The starting design was a 116-residue nanobody, modelled with all three CDR loops against the strands and loops of its target, NAD synthetase from the Rhizobium/Agrobacterium group. Every structure and binding outcome here came from computation rather than experiment. Numbering runs sequentially along each chain, not by an antibody scheme.

Target sequence: MSWIYPADIEPTDYAGFVYRITNLVTGQMYIGRKYLWSKSKGKKAVQSKWQGYWGSSKELAADIKELGQDKFRREILAFYPTRAATNYAEVAYQMKLDVLTAKLEDGSFAYYNRNILARYFHKTAIDYAAGLVVRDVTGV

Starting nanobody: EVQLVESGGGLVQAGGSLGLSCSASGLTSRILIMGWYRQAPGKQREFVARITLIGVTKYADTVKGRFTISRDNAKNTVYLQMNSLKPEDTAVYYCSSFDDFARTYWGQGTLVTVSS

Co-folded model of the target and the binder:
């Protein structure tokens, strides 16, 4: 299934986005990031294969294989002007949504996320404020 | 404020049927899962049934074949059709919902009494 985002936004105008993938069978979710552009041998950037990207979680990938892509929803939450802002935003979303500890109604873990690893600097946070939020999921 | 309101509880004789409904209001988010739990006096709350946004259902073994869960996504309403009721089904039935912020909401419950 295609990424869900506003039709009047051109994703390749940005460096990256933060996304949510939802298993519509179980309610489990995954918060990640994807860059729109890849570097090629230190030369001109090329557009990444973001349109077919389904995240990096092994458990999510196994469920997608078992259940089929039509049982999952891919939503872009916000676009960012730099890779650094995208990276910071991923962690900010993961922390705000409690992806390591949030539970489904039955007490099992609500997210596929297994870690949050990052070191960030004050300069990166300034660029995060310039992000284009297209679906607000933080509740703040 | 999100509120879940159950209705349809009451007294019914064994072998009878009863339909429960639950409406969610005050929503600021999408509801991914709606479900029913029940609690008999002196017992822990137990799972009865759930239904996801795309209609995938799950039932407790004790109610399979007798109870049917359904939902109306446009009305944010979940239903529980209970057939072939037994005295063991007597309990307070609670509606639940799980939204896409990973928050769970509970109704105040509706009493179902099944007499022999």
């Amino acid at each position: 299934m295609s990424w869900i985002y506003p039709a009047d936004i051109e994703p390749t105008d940005y460096a990256g986005f933060v996304y949510r993938i939802t298993n519509l069978v179980t309610g489990q979710m995954y918060i990640g990031r994807k860059y729109l552009w890849s570097k090629s041998k230190g030369k001109k950037a090329v557009q990444s294969k973001w349109q077919g990207y389904w995240g990096s979680s092994k458990e999510l990938a196994a469920d997608i294989k078992e259940l089929g892509q039509d049982k999952f929803r891919r939503e872009i939450l916000a676009f960012y002007p730099t890779r650094a802002a995208t990276n910071y935003a991923e962690v900010a979303y993961q922390m705000k949504l409690d992806v390591l500890t949030a539970k489904l109604e039955d007490g099992s873990f609500a997210y596929y996320n297994r870690n949050i690893l990052a070191r960030y600097f004050h300069k990166t946070a300034i660029d995060y404020a310039a992000g284009l939020v297209v679906r607000d999921v933080t509740g703040v | 404020e999100v509120q879940l309101v159950e209705s349809g509880g009451g007294l019914v004789q064994a072998g009878g049927s009863l339909g429960l409904s639950c409406s969610a209001s005050g929503l600021t988010s999408r509801i991914l899962i709606m479900g029913w739990y029940r609690q008999a006096p002196g017992k822990q709350r137990e799972f009865v049934a759930r239904i996801t946004l795309i209609g995938v259902t799950k039932y407790a073994d004790t109610v399979k074949g007798r109870f049917t869960i359904s939902r109306d996504n446009a009305k944010n309403t979940v239903y529980l059709q209970m057939n072939s009721l037994k005295p063991e089904d007597t309990a307070v039935y609670y509606c639940s919902s799980f939204d896409d912020f990973a928050r769970t909401y509970w109704g105040q419950g509706t009493l179902v009494t099944v007499s022999s």

In CDR1, Arg30 formed a salt bridge with target Glu75 amid several target arginines, and Leu32 rested on target Thr22. CDR2 lay over target Leu24, Val25 and Lys71. In CDR3, Phe98 covered target Met29 and Leu104, Asp100 paired with target Arg20, and Phe101 met target Val137 and Thr138. This was the first working design, and each step was compared with the working design of the moment.

The first step swapped CDR1 Ile33 to His, which was predicted to be detrimental to binding. Isoleucine had only grazed target Thr26, Gly27 and Glu105, and the variant could not be placed reliably, so the contacts offered no explanation.

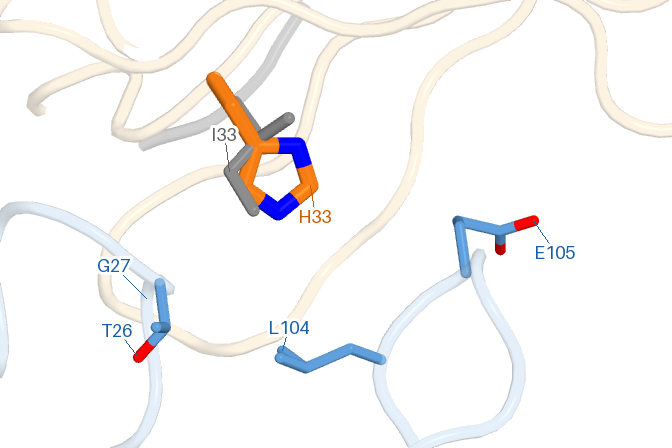
Ile33 to His near target Thr26, Gly27 and Glu105, with the old side chain gray, the new one orange and target residues blue. Dashes in these pictures mark polar contacts in a single prediction; some don't hold up in repeat predictions, and the text doesn't count them.

Given Asp100 to Met in CDR3, predicted binding dropped. Aspartate had held target Arg20 through a salt bridge, a backbone hydrogen bond and packing. The variant's pose was uncertain, but uncharged methionine could not have kept the salt bridge, a likely reason for the loss.

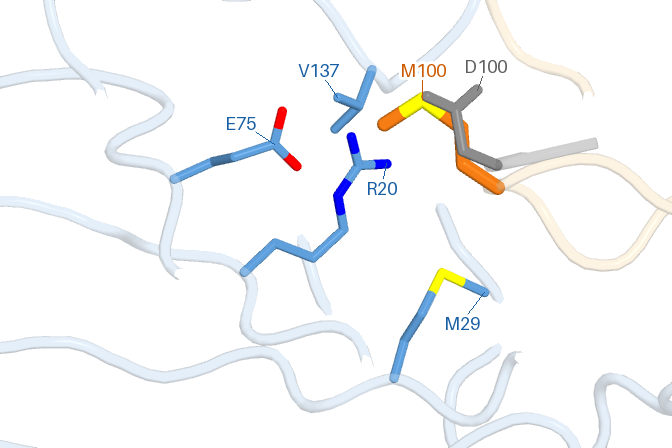
Asp100 to Met, overlaid on the earlier pose, near target Arg20 and Glu75.

With Arg50 to Lys in CDR2, the binder likely ranked above the working design. Arginine had just brushed target Val25 and Glu105, whereas lysine formed salt bridges with target Glu105 and Asp106. Both side chains are positive, so the compact amine probably fitted this acidic loop better. Lys50 was carried forward.

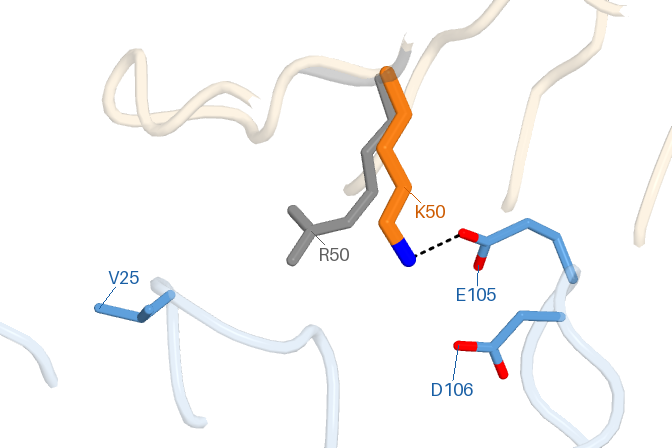
Arg50 to Lys beside target Val25, Glu105 and Asp106.

Swapping Lys50 back to Arg, along with CDR3 Phe98 to Leu, made a much weaker predicted binder. No dependable pose emerged. The pair disturbed both the new salt bridges and the ring resting on target Met29 and Leu104, so either swap could have contributed.

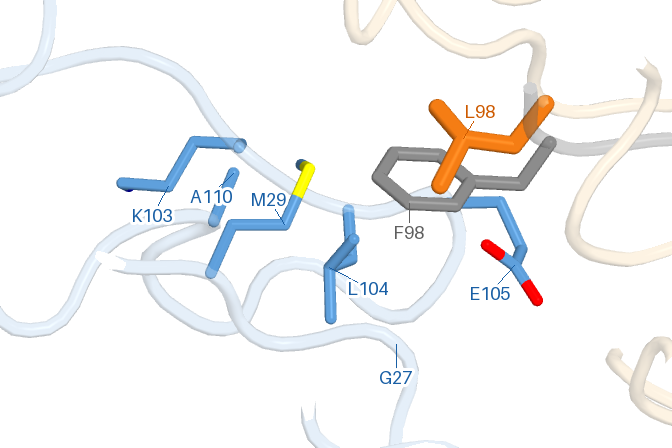
Phe98 to Leu near target Gly27, Met29 and Leu104.

Given Phe101 to Pro in CDR3, the binder was expected to bind far worse. The ring had lain against target Val137 and Thr138, and the variant's placement was unclear. Proline has little reach and constrains the backbone, so it may have both lost that packing and bent the loop.

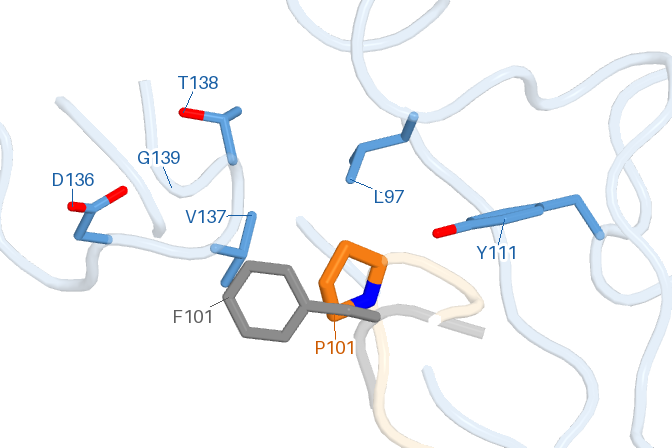
Phe101 to Pro near target Tyr111, Val137 and Thr138.

The Phe98 to Trp variant's affinity was estimated to be far lower than the working design's. Phenylalanine had fitted against target Met29 and Leu104, while the tryptophan variant found no convincing pose. The larger ring system may have been too bulky, suggesting that aromatic character alone was not enough.

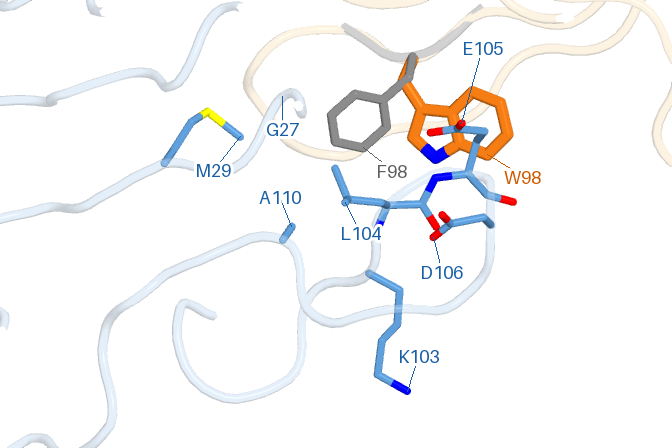
Phe98 to Trp, overlaid on the earlier pose, near target Met29 and Leu104.

Together, the CDR1 swaps Arg30 to Ser and Ile33 to Leu were predicted to harm binding. Arg30, despite nearby positive charges, had packed on target Arg73 and paired with target Glu75, and Ile33 now leaned on target Glu105. Serine offered neither the length nor the charge, but without a trustworthy pose the two effects could not be separated.

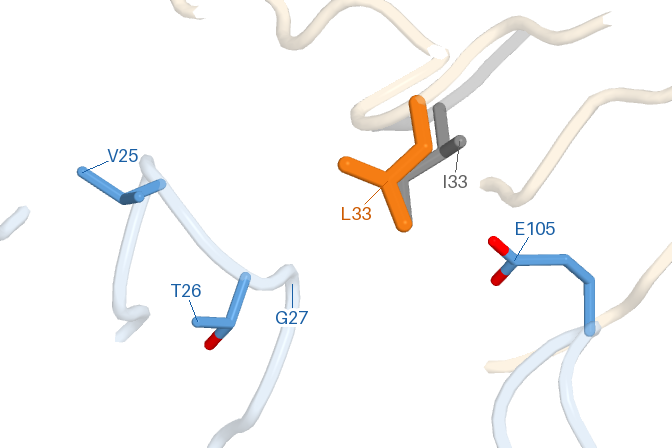
Ile33 to Leu near target Thr26, Gly27 and Glu105.

Predicted binding fell sharply with Arg30 to Gln and CDR2 Ile54 to Tyr. The complex was left unresolved. Glutamine removed the charge that had paired with target Glu75, while tyrosine put a large ring where isoleucine had met target Leu24. Either might have been costly.

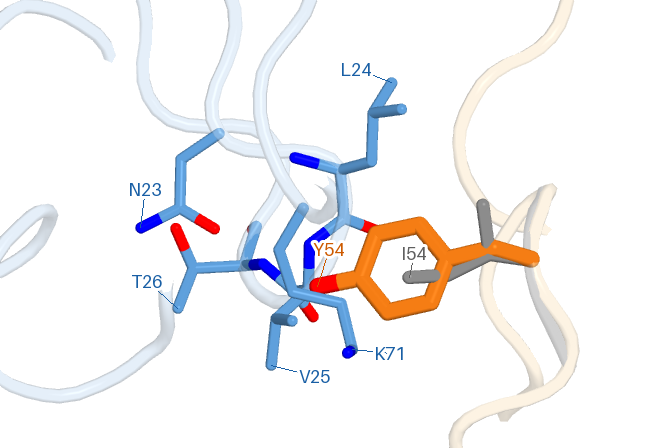
Ile54 to Tyr, overlaid on the earlier pose, near target Leu24 and Lys71.

With Ile33 to His and CDR3 Asp99 to Tyr, the binder likely outranked the working design. Histidine kept the packing on target Glu105 and added a hydrogen bond to it, while position 99 made no lasting target contact before or after. Binder Arg30 also shifted, giving up target Glu75 and the like charges of target Arg73 and Arg135 to pack on target Val137 and hydrogen-bond to its backbone.

His33 alone had fared worse in the starting design, so its value may have depended on Lys50 or Tyr99, or Tyr99 may have supplied the gain indirectly. Both swaps were kept.

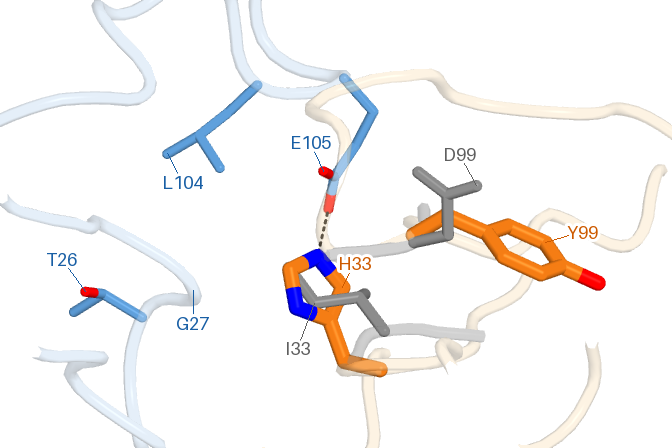
Ile33 to His and Asp99 to Tyr, with target Thr26, Gly27 and Glu105.

Swapping the binder's Ala102 to Phe in CDR3 left it a far weaker binder in the prediction. Alanine had lightly touched several target residues, including Met29, Ala110 and Tyr111. The variant could not be positioned with confidence, perhaps because a space ringed by so many neighbors had room for a methyl group but not a ring.

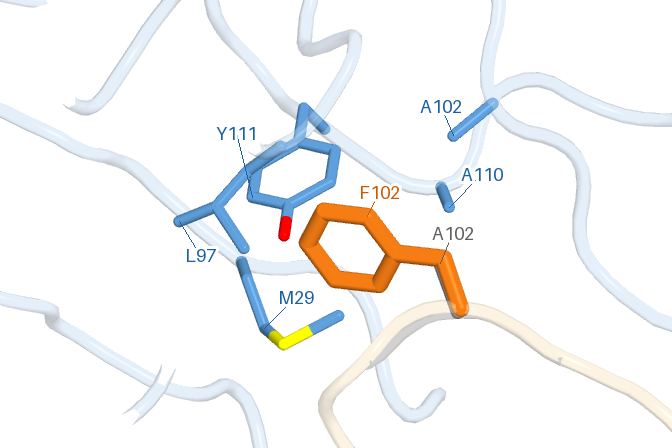
Binder Ala102 to Phe, overlaid on the earlier pose, near target Met29, Ala110 and Tyr111.

Given Gly55 to Asp in CDR2, the binder was expected to bind better. Neither residue held a consistent target contact, but binder Leu53 now packed on target Leu24. The effect was presumably indirect, perhaps a small change in loop shape. Asp55 joined the working design.

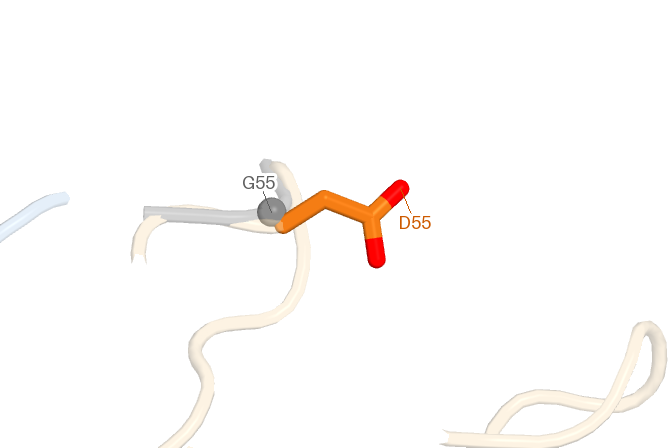
Gly55 to Asp, with no target residue close enough to be drawn.

The Ile54 to Leu variant's estimated affinity was far below the working design's. Isoleucine had sat against target Leu24, and the variant had no reliable pose. These side chains share size and hydrophobicity but branch at different carbons, so exact shape probably mattered.

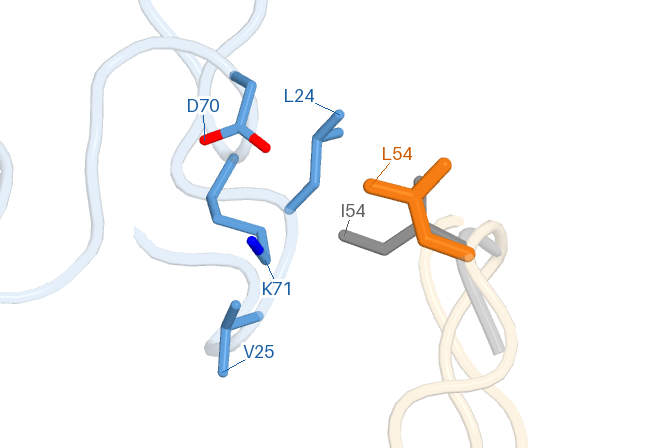
Ile54 to Leu, overlaid on the earlier pose, near target Leu24, Val25 and Lys71.

Arg30 to Gln with Phe101 to Tyr was predicted to be highly detrimental. By then, Arg30 hydrogen-bonded to the backbone of target Val137 and Gly139, and Phe101 rested on target Val140. The new arrangement was uncertain. Glutamine may have fallen short of that backbone, or tyrosine's hydroxyl may have suited the nonpolar contact poorly.

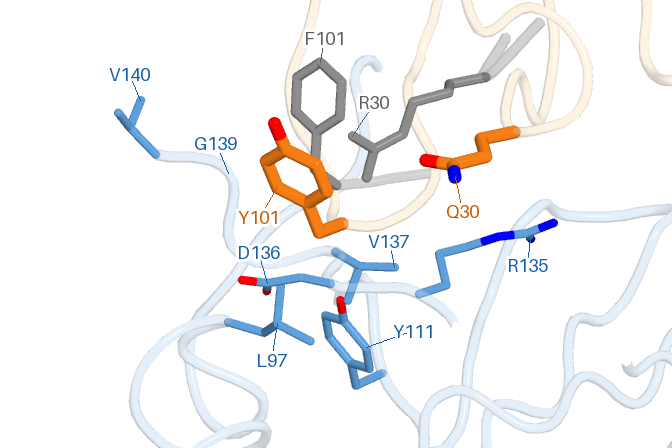
Phe101 to Tyr and Arg30 to Gln near target Val137, Gly139 and Val140.

Given Lys50 to Gln and Ile54 to Leu, computed binding dropped steeply. Lys50 had by now been only skimming target Val25, Thr26 and Glu105, while Ile54 still met target Leu24. No credible pose was found. Since Leu54 alone had caused a large loss, this step said little about glutamine.

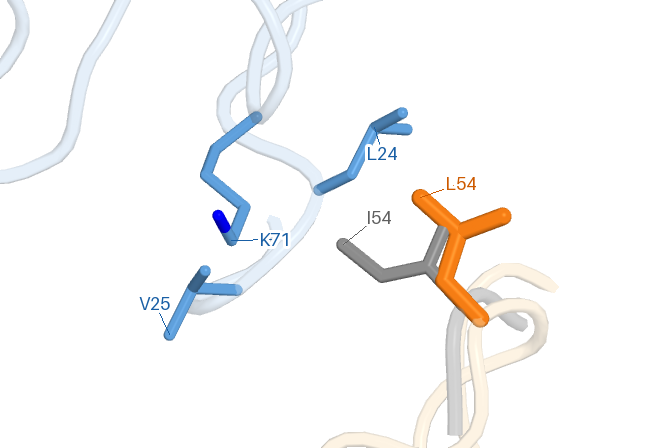
Ile54 to Leu, overlaid on the earlier pose, beside target Leu24 and Val25.

With Phe98 to Leu on its own, the binder likely ranked far below the working design. Leucine still reached target Gly27 and Leu104 but lost Met29. Binder Leu32 also left target Gly27, and Arg30 lost its hydrogen bond to target Gly139. A new salt bridge from Asp100 to target Arg73 evidently did not compensate. With tryptophan also disfavored, the site seemed to need phenylalanine's particular size and shape.

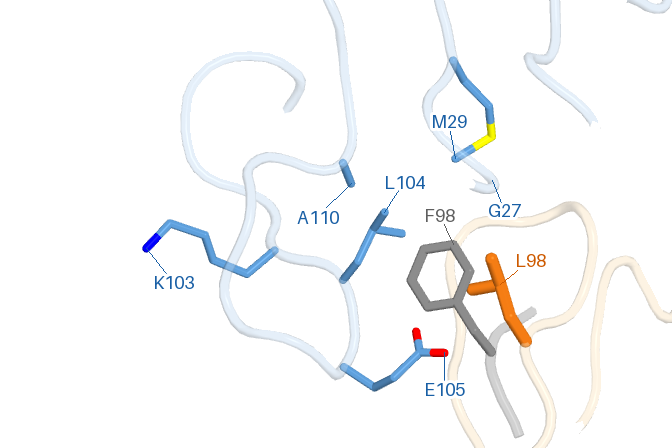
Phe98 to Leu among target Gly27, Met29 and Leu104.

Swapping Phe98 to His and Phe101 to Gln produced a much poorer predicted binder. The rings had covered target Gly27, Met29 and Leu104 at one site and Val140 at the other. The variant's pose was doubtful, and polar side chains plausibly suited these nonpolar surfaces badly, though their shares of the loss were unknown.

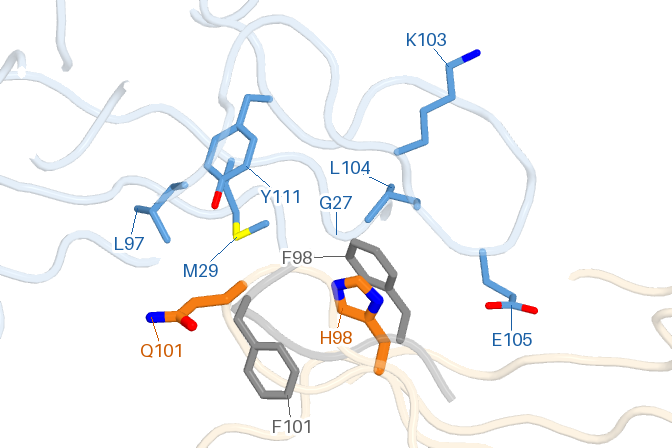
Phe98 to His and Phe101 to Gln near target Met29, Leu104 and Tyr111.

Given Leu53 to Ile and Val56 to Thr in CDR2, the binder was expected to bind the target better. Position 53 still packed on target Leu24 and position 56 on target Val25, while Arg30 lost its hydrogen bond to target Gly139. These contacts did not explain the gain, and neither swap was tested alone. Both were kept.

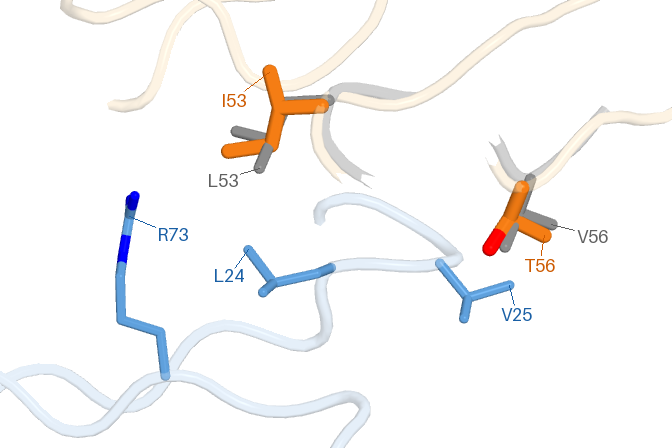
Leu53 to Ile and Val56 to Thr beside target Leu24 and Val25.

That design was the best overall, with a confidently modelled interface and predicted binding far better than the start's. It carried His33, Lys50, Ile53, Asp55, Thr56 and Tyr99.

Final nanobody: EVQLVESGGGLVQAGGSLGLSCSASGLTSRILHMGWYRQAPGKQREFVAKITIIDTTKYADTVKGRFTISRDNAKNTVYLQMNSLKPEDTAVYYCSSFYDFARTYWGQGTLVTVSS

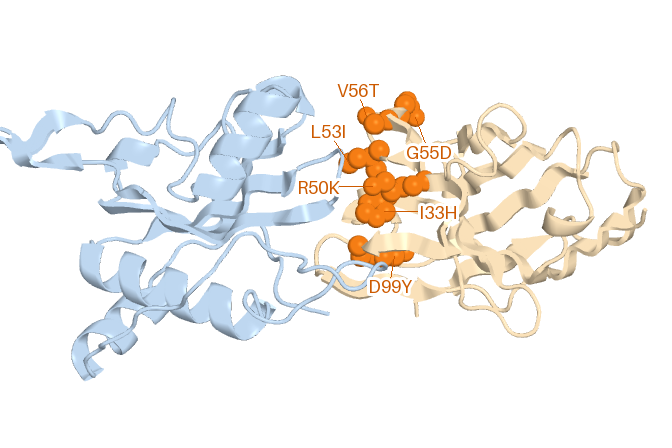
The whole final complex, with the target pale blue, the binder pale orange and side chains that differ from the start as orange spheres.

For this target, the predictions favored close-fitting nonpolar side chains: Phe98 on target Gly27, Met29 and Leu104, Phe101 on target Val140, and Ile54 on target Leu24 and Lys71. Binder Thr52, Ile53 and Thr56 completed the cover over target Leu24 and Val25.

Around these, they favored an acid at binder position 100 for target Arg20, and lysine over arginine at 50, where it ended up hydrogen-bonded to the backbone of target Val25. His33 hydrogen-bonded to target Glu105, which binder Tyr37 and Thr104 also packed against, though histidine appeared in an improved design only alongside Lys50 and Tyr99. Asp55 was favored without any steady contact. Arg30 seemed worth keeping for the backbone of target Val137, but it was never changed alone.

The predictions argued against a bulky residue at binder position 102, leucine or tryptophan at 98, proline at 101, methionine at 100 and even the conservative leucine at 54.